Nanobody design against the YcgL domain-containing protein I596_163 from Xanthomonadales

Target sequence: MDCFVYKSVRKNDTYIFLRDEEGFDVLPAPLAEQLGELAFVIALQLSPERKLAREDVNVVMRNLHEQGFHLQLPLPDDSFMMGPS

Starting nanobody, numbered sequentially along the chain: QVQLVESGGGVVQPGRSLRLSCAASGSVSDIATMGWYRQAPGKQRELVASITIGGGLTNYADSVKGRFTISRDNSKNTMYLQMNSLKPEDTAVYYCYAKSRWVDPSRGRRRKIYWGQGTQVTVSS

A model of the two together, with the target as the first chain:
């Protein structure tokens, strides 16, 4: 399954994965407004064997299949506090 | 402000090879996808091949799979199309294109597309 990853310019560390390269029509209008301008990052081929840095690939593939997009938010702030303490 | 210059077209016999080049200049950091379209006389323009710059994901039209290979030299901002086992039906004007990485769905703005001027490929005995 192909997916197309975009990064929000204004929202820190926020990504949107699309099933279609320019399938922005699937985004709810409020979400599109919150994300603002996007920058294409990468096109990936997803499979159950693929490892993603932050997310379960099966969740991403399900969202892409069911709604055409997957929103990846920044890690919680406490992830930065989980280093040396 | 991306400029694309194609080269490498020509007249060749069936079964021979050609290598097309597309050099990008200007705001090249704005480009995330490059590729080739072709248009034969009396036909609609069709995608031949594309490559994403970040992940190197390639896409090919069924009619050229196994014969054509798209590649990119990142150091020269140049994309290539190696065309092997050429057939008369490959005769067309080949256009290099590039897509911007930038889009704004909240304003209905799609990724900008830049086109080269085209290079003729003729496959004839």
């Amino acid at each position: 399954m192909d997916c197309f990853v975009y990064k929000s310019v204004r929202k820190n560390d926020t990504y949107i994965f699309l099933r279609d390269e320019e399938g922005f029509d699937v985004l709810p209008a409020p979400l599109a407004e919150q994300l603002g301008e996007l920058a294409f990052v990468i096109a990936l081929q997803l499979s159950p064997e693929r490892k993603l840095a932050r997310e379960d690939v099966n969740v991403v593939m399900r969202n892409l299949h069911e709604q055409g997009f997957h929103l990846q938010l920044p890690l919680p702030d406490d992830s930065f506090m989980m280093g040396p303490s | 402000q991306v400029q694309l210059v194609e080269s490498g077209g020509g007249v060749v016999q069936p079964g021979r090879s050609l290598r097309l080049s597309c050099a990008a200049s200007g705001s090249v950091s704005d480009i995330a996808t490059m590729g080739w379209y072709r248009q034969a006389p009396g036909k609609q323009r069709e995608l031949v091949a594309s490559i994403t710059i970040g992940g190197g994901l390639t896409n090919y039209a069924d009619s050229v799979k196994g014969r054509f290979t798209i590649s990119r030299d990142n150091s020269k901002n140049t994309m290539y199309l190696q065309m092997n086992s050429l057939k008369p039906e490959d005769t067309a004007v080949y256009y290099c294109y590039a897509k911007s990485r930038w889009v704004d769905p909240s304003r209905g703005r799609r990724r900008k597309i830049y086109w080269g001027q085209g290079t003729q490929v003729t496959v004839s005995s």

Every verdict on binding here comes from assessing predicted structures, so structures and outcomes alike are computed rather than measured.

1. Problem: How does S106V, in the binder's CDR3, compare with the starting parent? Solution: The mutant underperforms in silico. Valine rests on target Ala32 and Glu33, as serine did. Binder Arg101 and Arg109 gain contacts, but binder Asp104 leaves target Glu37 and binder Arg111 loses its hydrogen bond to target Tyr6. A branched side chain beside this helix may shift the loop.

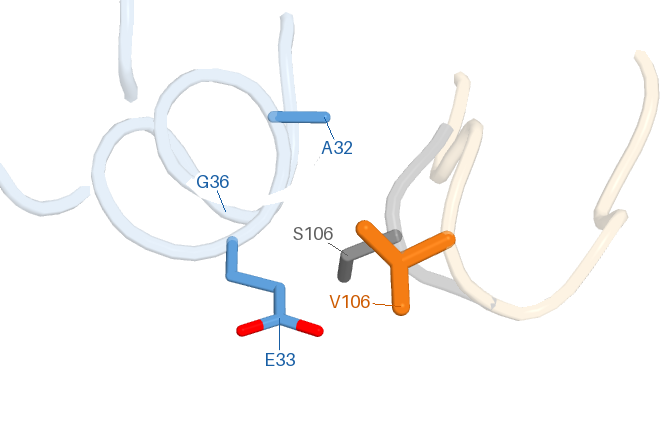
S106V beside target Ala32, Glu33 and Gly36, with the old side chain gray, the new one orange and target residues blue. Dashes in these pictures mark polar contacts in a single prediction; the discussion ignores those that don't recur across predictions.

2. Problem: What happens when W102K puts lysine in place of a CDR3 tryptophan? Solution: In silico, it underperforms the parent. Tryptophan lay against target Val9 and Ala39, whereas lysine keeps Ala39 and trades Val9 for Glu37, forming no salt bridge. Binder Arg111 also leaves target Phe40. A broad ring probably covers this nonpolar patch better than a thin, charged chain.

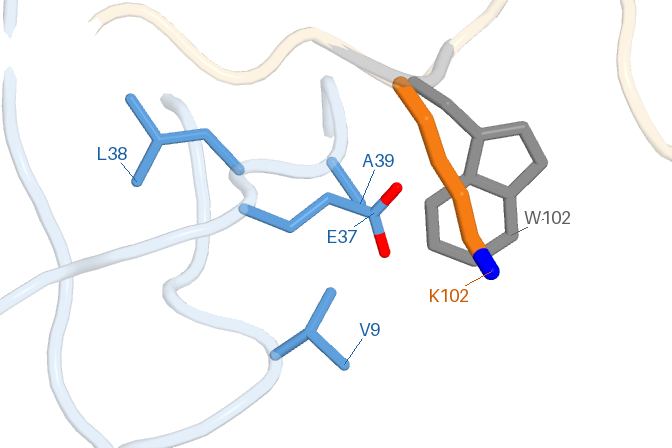
W102K with target Val9, Glu37, Leu38 and Ala39.

3. Problem: How does G55L+S106D, spanning CDR2 and CDR3, fare? Solution: This mutant underperforms by a wide margin in silico, and its pose is unreliable. In the parent, binder Gly55 grazes target Ile42 and binder Ser106 meets target Ala32 and Glu33. Leucine may be too bulky, or aspartate may repel Glu33; the two effects cannot be separated.

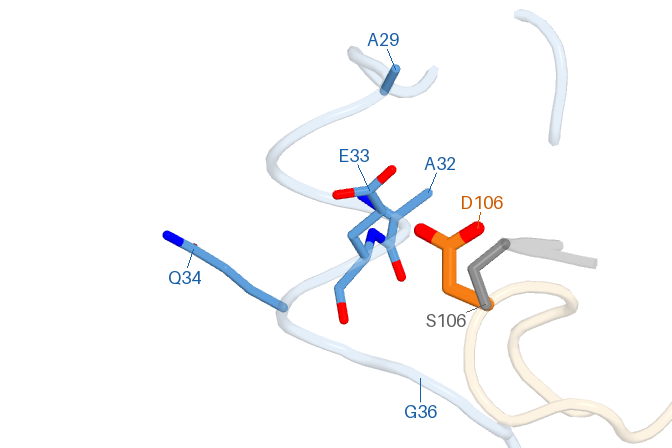
S106D, overlaid on the parent's pose, near target Ala32, Glu33 and Gly36.

4. Problem: What does G55M do by itself in CDR2? Solution: It underperforms in silico. Methionine packs against target Ile42, which glycine only brushed, so the contacts do not explain the loss. The loop may need glycine's backbone freedom.

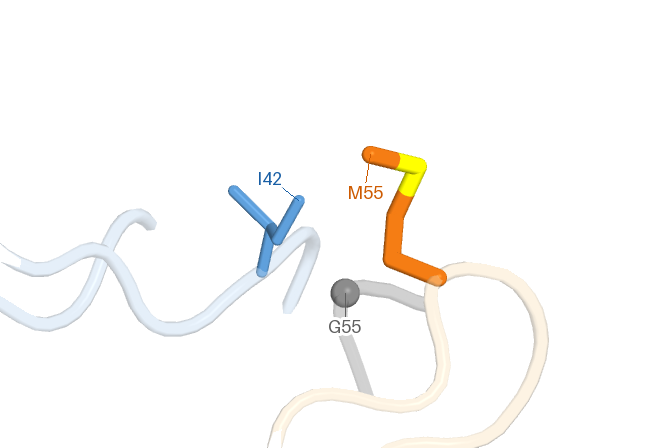
G55M next to target Ile42.

5. Problem: What follows from V103A in CDR3? Solution: The mutant outperforms the parent in silico and replaces it. Alanine gives up valine's packing on target Tyr6 and Leu38, but keeps target Phe24 and the backbone hydrogen bond with Leu38. Binder Arg110 and Arg111 each gain a hydrogen bond with target Glu22, suggesting that the smaller side chain lets the loop settle differently.

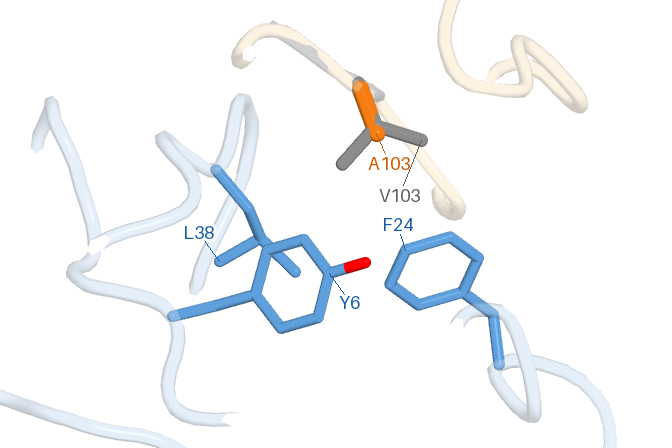
V103A among target Tyr6, Phe24 and Leu38.

6. Problem: How does A103I, at the same position, compare with this parent? Solution: It underperforms severely in silico. No dependable pose emerges to set against alanine's contacts with target Phe24 and Leu38. Isoleucine may be hard to accommodate in the loop as it stands.

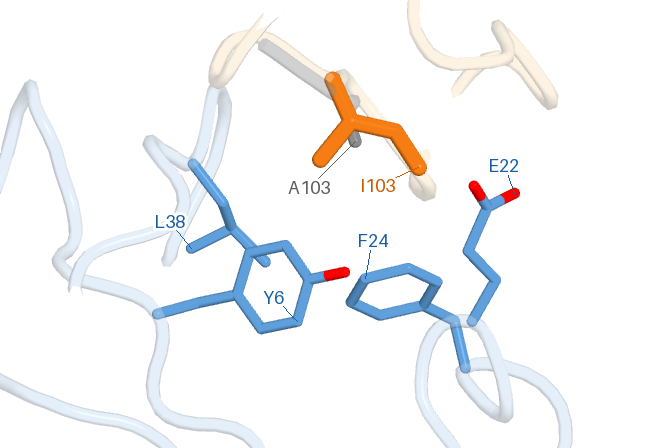
A103I with target Tyr6, Glu22, Phe24 and Leu38.

7. Problem: What is the effect of G54V in CDR2? Solution: The mutant roughly matches the parent in silico and is not carried forward. Glycine had no consistent contact, and valine only skims target Val41, probably burying too little surface to matter.

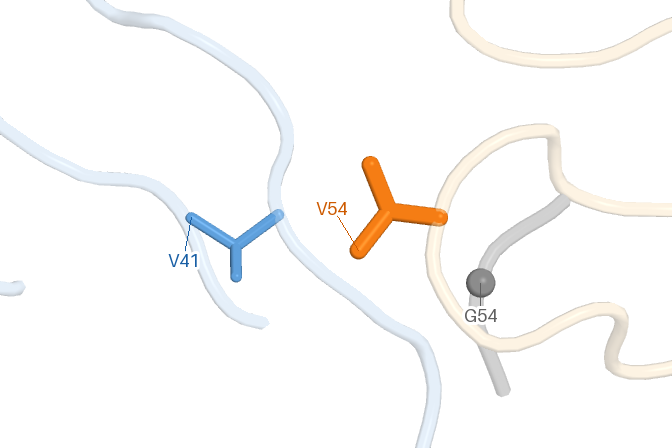
G54V near target Val41.

8. Problem: How do the neighboring CDR3 swaps W102Y+A103I fare together? Solution: The pair underperforms in silico. Tyrosine keeps tryptophan's contacts with target Val9 and Ala39 and adds Glu37, while isoleucine adds target Tyr6 to alanine's contacts. Binder Pro105 and Arg101 gain packing, but binder Arg111 loses its hydrogen bond to Tyr6, and both it and binder Arg110 lose contacts with target Glu22. Positions 103 and 111 may compete for room around Tyr6, though neither swap can be blamed alone.

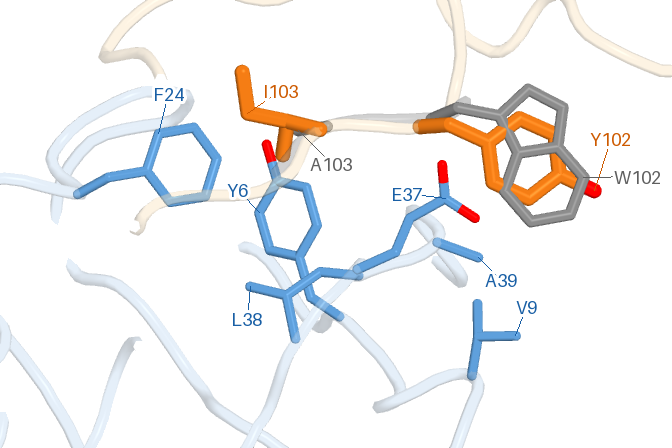
W102Y+A103I with target Tyr6, Val9, Phe24, Glu37, Leu38 and Ala39.

9. Problem: What happens when R111G removes a side chain late in CDR3? Solution: In silico the mutant outperforms, and it becomes the parent. Arginine hydrogen-bonded to target Tyr6, formed a salt bridge with Glu21 and lay against Tyr6, Glu22 and Phe40; glycine retains only the backbone hydrogen bond to Glu22. In CDR2, however, binder Gly54 gains a backbone hydrogen bond with target Ala43, and binder Leu57 reaches target Asp2 and Phe4. Removing the bulk may let the nanobody sit closer to these strands.

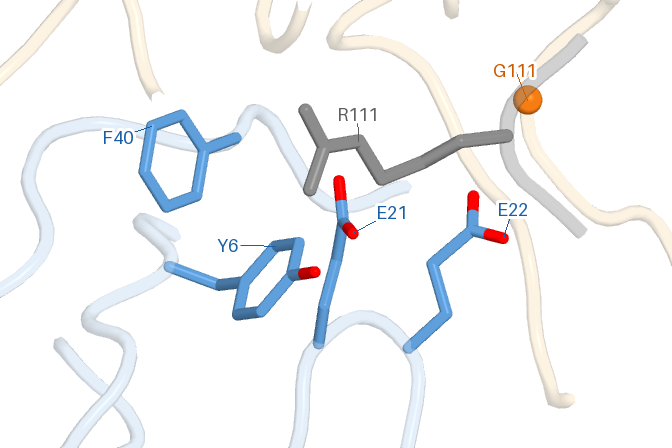
R111G with target Tyr6, Glu21, Glu22 and Phe40.

10. Problem: How does G55D, an acidic swap in CDR2, compare? Solution: It underperforms heavily in silico, with no trustworthy pose. Glycine lightly touched target Ile42 and Ala43, which offer no positive charge to pair with aspartate. Every mutant replacing binder Gly55 has lost ground, suggesting a need for its small size or flexibility.

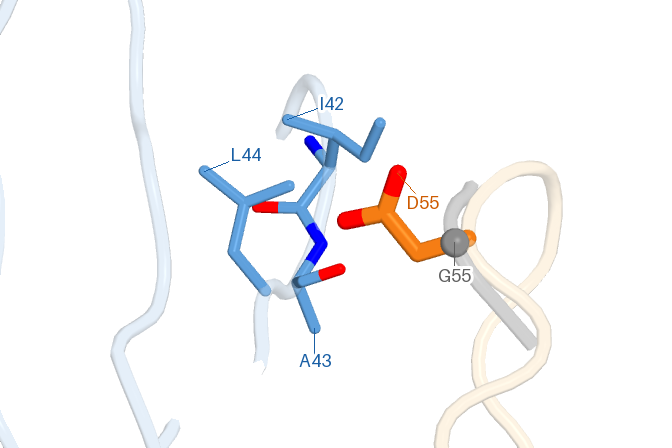
G55D, overlaid on the parent's pose, near target Ile42, Ala43 and Leu44.

11. Problem: What does G54V+A103I do in the current parent? Solution: The combination outperforms in silico, and both swaps are kept. Valine preserves the backbone hydrogen bond with target Ala43 and adds packing on Val41 and Ile42. Isoleucine keeps alanine's contacts and also reaches target Tyr6, Glu22 and Leu38 with its side chain. Binder Arg110 trades packing on Glu22 for target Phe24 and a salt bridge with Asp25, binder Pro105 gains target Leu27, and binder Lys99 leaves target Glu21. Neither swap helped alone while binder Arg111 was present, so its removal may have made room for isoleucine and brought valine within reach. Their separate contributions are unknown.

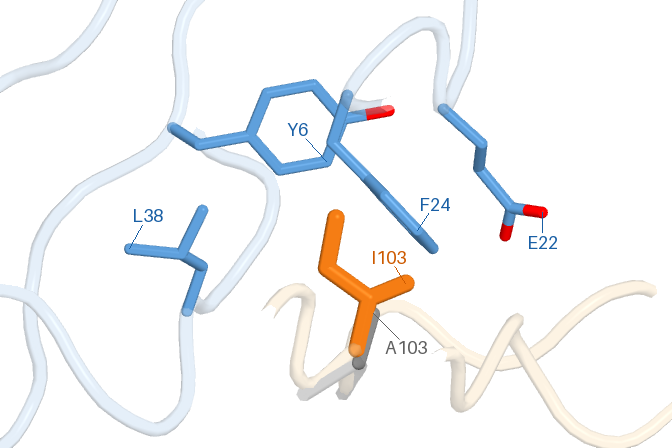
A103I with target Tyr6, Glu22, Phe24 and Leu38.

12. Problem: How does the CDR3 pair R101P+I103V fare? Solution: The mutant underperforms sharply in silico. Valine touches the same target residues as isoleucine. Proline keeps the packing and backbone pairing with target Phe40, but lacks arginine's additional hydrogen bond to that backbone. Binder Pro105 leaves target Leu27, and binder Arg110 exchanges target Phe24 and Asp25 for a salt bridge with Glu22. The lost bond, a stiffer loop or the shorter valine could each contribute.

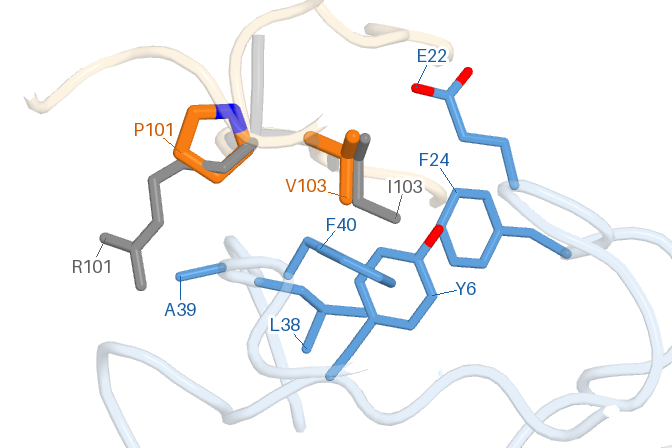
R101P+I103V with target Tyr6, Glu22, Phe24, Leu38, Ala39 and Phe40.

13. Problem: What comes of the single CDR3 swap R101M? Solution: It underperforms the parent greatly in silico and yields no convincing pose. Methionine could mimic arginine's packing on target Phe40, but cannot donate a side-chain hydrogen bond to its backbone. Proline cannot either, which suggests that arginine's polar tip matters.

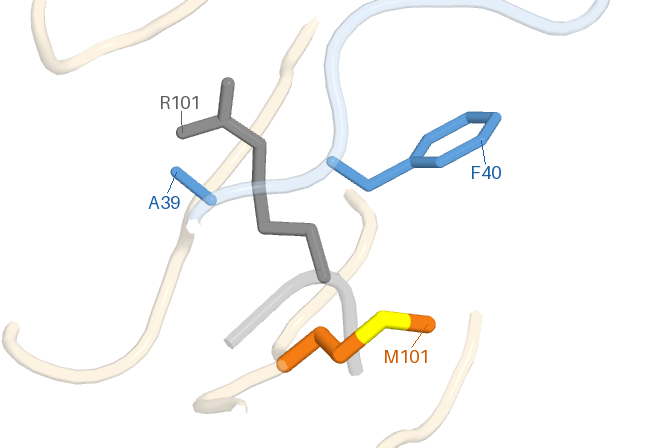
R101M beside target Ala39 and Phe40.

14. Problem: How does P105Y, in the middle of CDR3, compare? Solution: In silico it underperforms by a long way, and its placement is uncertain. Proline nestled against target Phe24, Leu27 and Leu38. Tyrosine is probably too large for that hydrophobic spot, and it removes proline's restraint on the backbone.

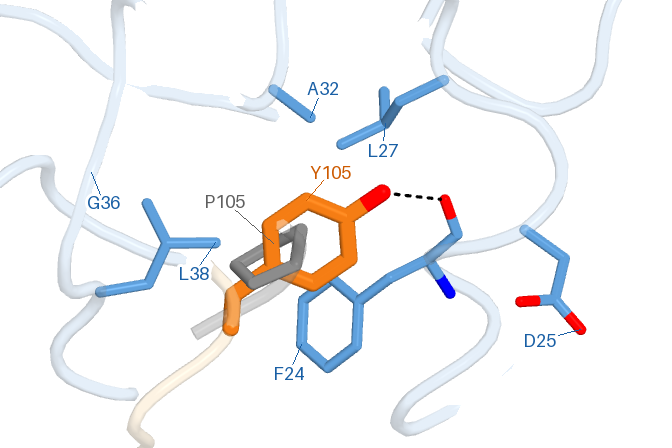
P105Y among target Phe24, Leu27, Ala32 and Leu38.

15. Problem: What about P105L at the same position? Solution: This mutant also underperforms badly in silico. Leucine keeps target Phe24 and Leu38, trades Leu27 for Ala32 and gains a backbone hydrogen bond with Gly36. Although binder Lys99 regains a salt bridge with target Glu21, binder Ile103 loses packing on target Glu22 and Leu38, and binder Asp104 leaves target Glu37. Proline's compact ring seems to hold its neighbors in place.

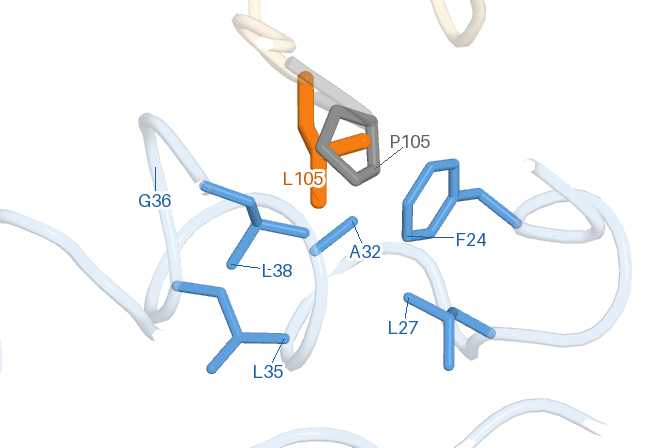
P105L among target Phe24, Leu27, Ala32, Gly36 and Leu38.

16. Problem: What happens when I103L moves the branch point of a CDR3 side chain? Solution: The swap underperforms in silico. Leucine retains target Tyr6, Phe24 and Leu38 but misses Glu22. Binder Lys99 shifts its salt bridge from Glu22 to target Glu21, while binder Arg110 gains one with Glu22 and leaves Phe24. Binder Pro105 loses target Leu27. In this parent, isoleucine's shape appears to suit the site better.

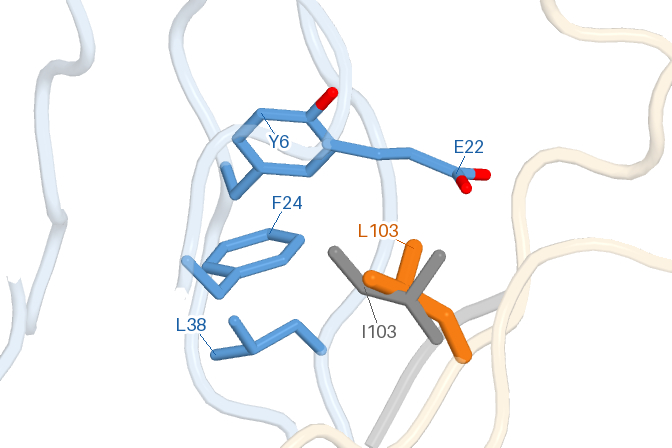
I103L with target Tyr6, Glu22, Phe24 and Leu38.

17. Problem: How does R109F, an aromatic swap in CDR3, fare? Solution: Against the parent, it underperforms in silico. Both side chains merely graze target Phe24, but binder Gly111 loses its backbone hydrogen bond to target Glu22. Arginine may support the loop's shape or complement the acidic surface from a distance.

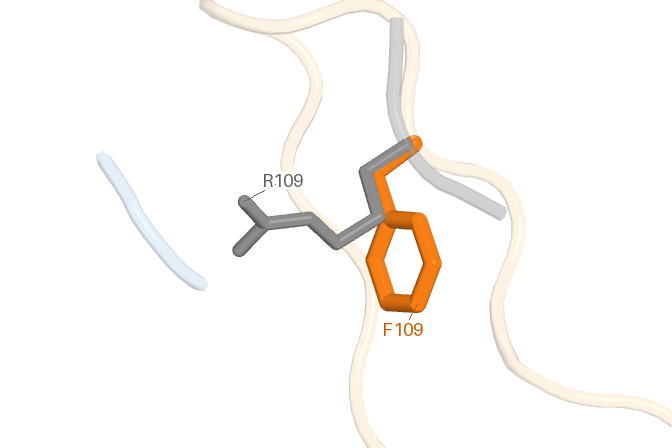
R109F, with no target residue close enough to be drawn.

18. Problem: What does D104N+R109F do in CDR3? Solution: The double mutant underperforms in silico. Asparagine rests on target Glu37 as aspartate did, and phenylalanine, like arginine, only brushes target Phe24. These contacts offer no explanation. R109F lost ground alone, and adding D104N does not rescue it.

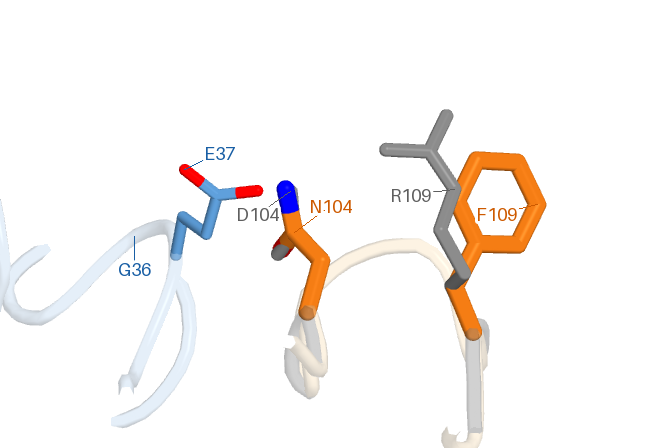
D104N+R109F with target Gly36 and Glu37.

The best design overall is mutant 11, which differs from the start by G54V+V103I+R111G. It far outperforms the starting nanobody in silico, and its interface is predicted with confidence.

Final sequence: QVQLVESGGGVVQPGRSLRLSCAASGSVSDIATMGWYRQAPGKQRELVASITIVGGLTNYADSVKGRFTISRDNSKNTMYLQMNSLKPEDTAVYYCYAKSRWIDPSRGRRGKIYWGQGTQVTVSS

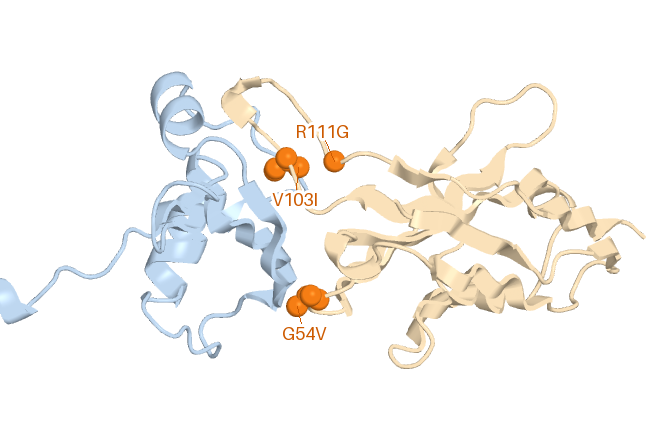
The whole final complex, with the target pale blue, the binder pale orange and side chains that differ from the start as orange spheres.

The predictions favor a binder that pairs its backbone with the target's strands: binder Ile103 with target Leu38, binder Arg101 with target Phe40, and binder Val54 with target Ala43. Around these bonds they favor closely fitted nonpolar side chains. Binder Trp102 covers target Val9 and Ala39, Ile103 fills the space by target Tyr6 and Phe24, and the compact Pro105 meets target Phe24, Leu27 and Leu38. In CDR2, binder Val54 lies on target Val41 and Ile42, and binder Leu57 reaches target Phe4. The benefit of Val54 and Ile103 appears only as a pair, with glycine at binder position 111.

On the polar side, the modelled interface uses binder Lys99 and Arg110 for salt bridges with target Glu22 and Asp25, and favors keeping arginine at binder positions 101 and 109 and serine at 106. The predictions argue against replacing binder Gly55 or Pro105, removing the ring at 102, or keeping a long arginine at 111, even where the alternative offers extra contacts.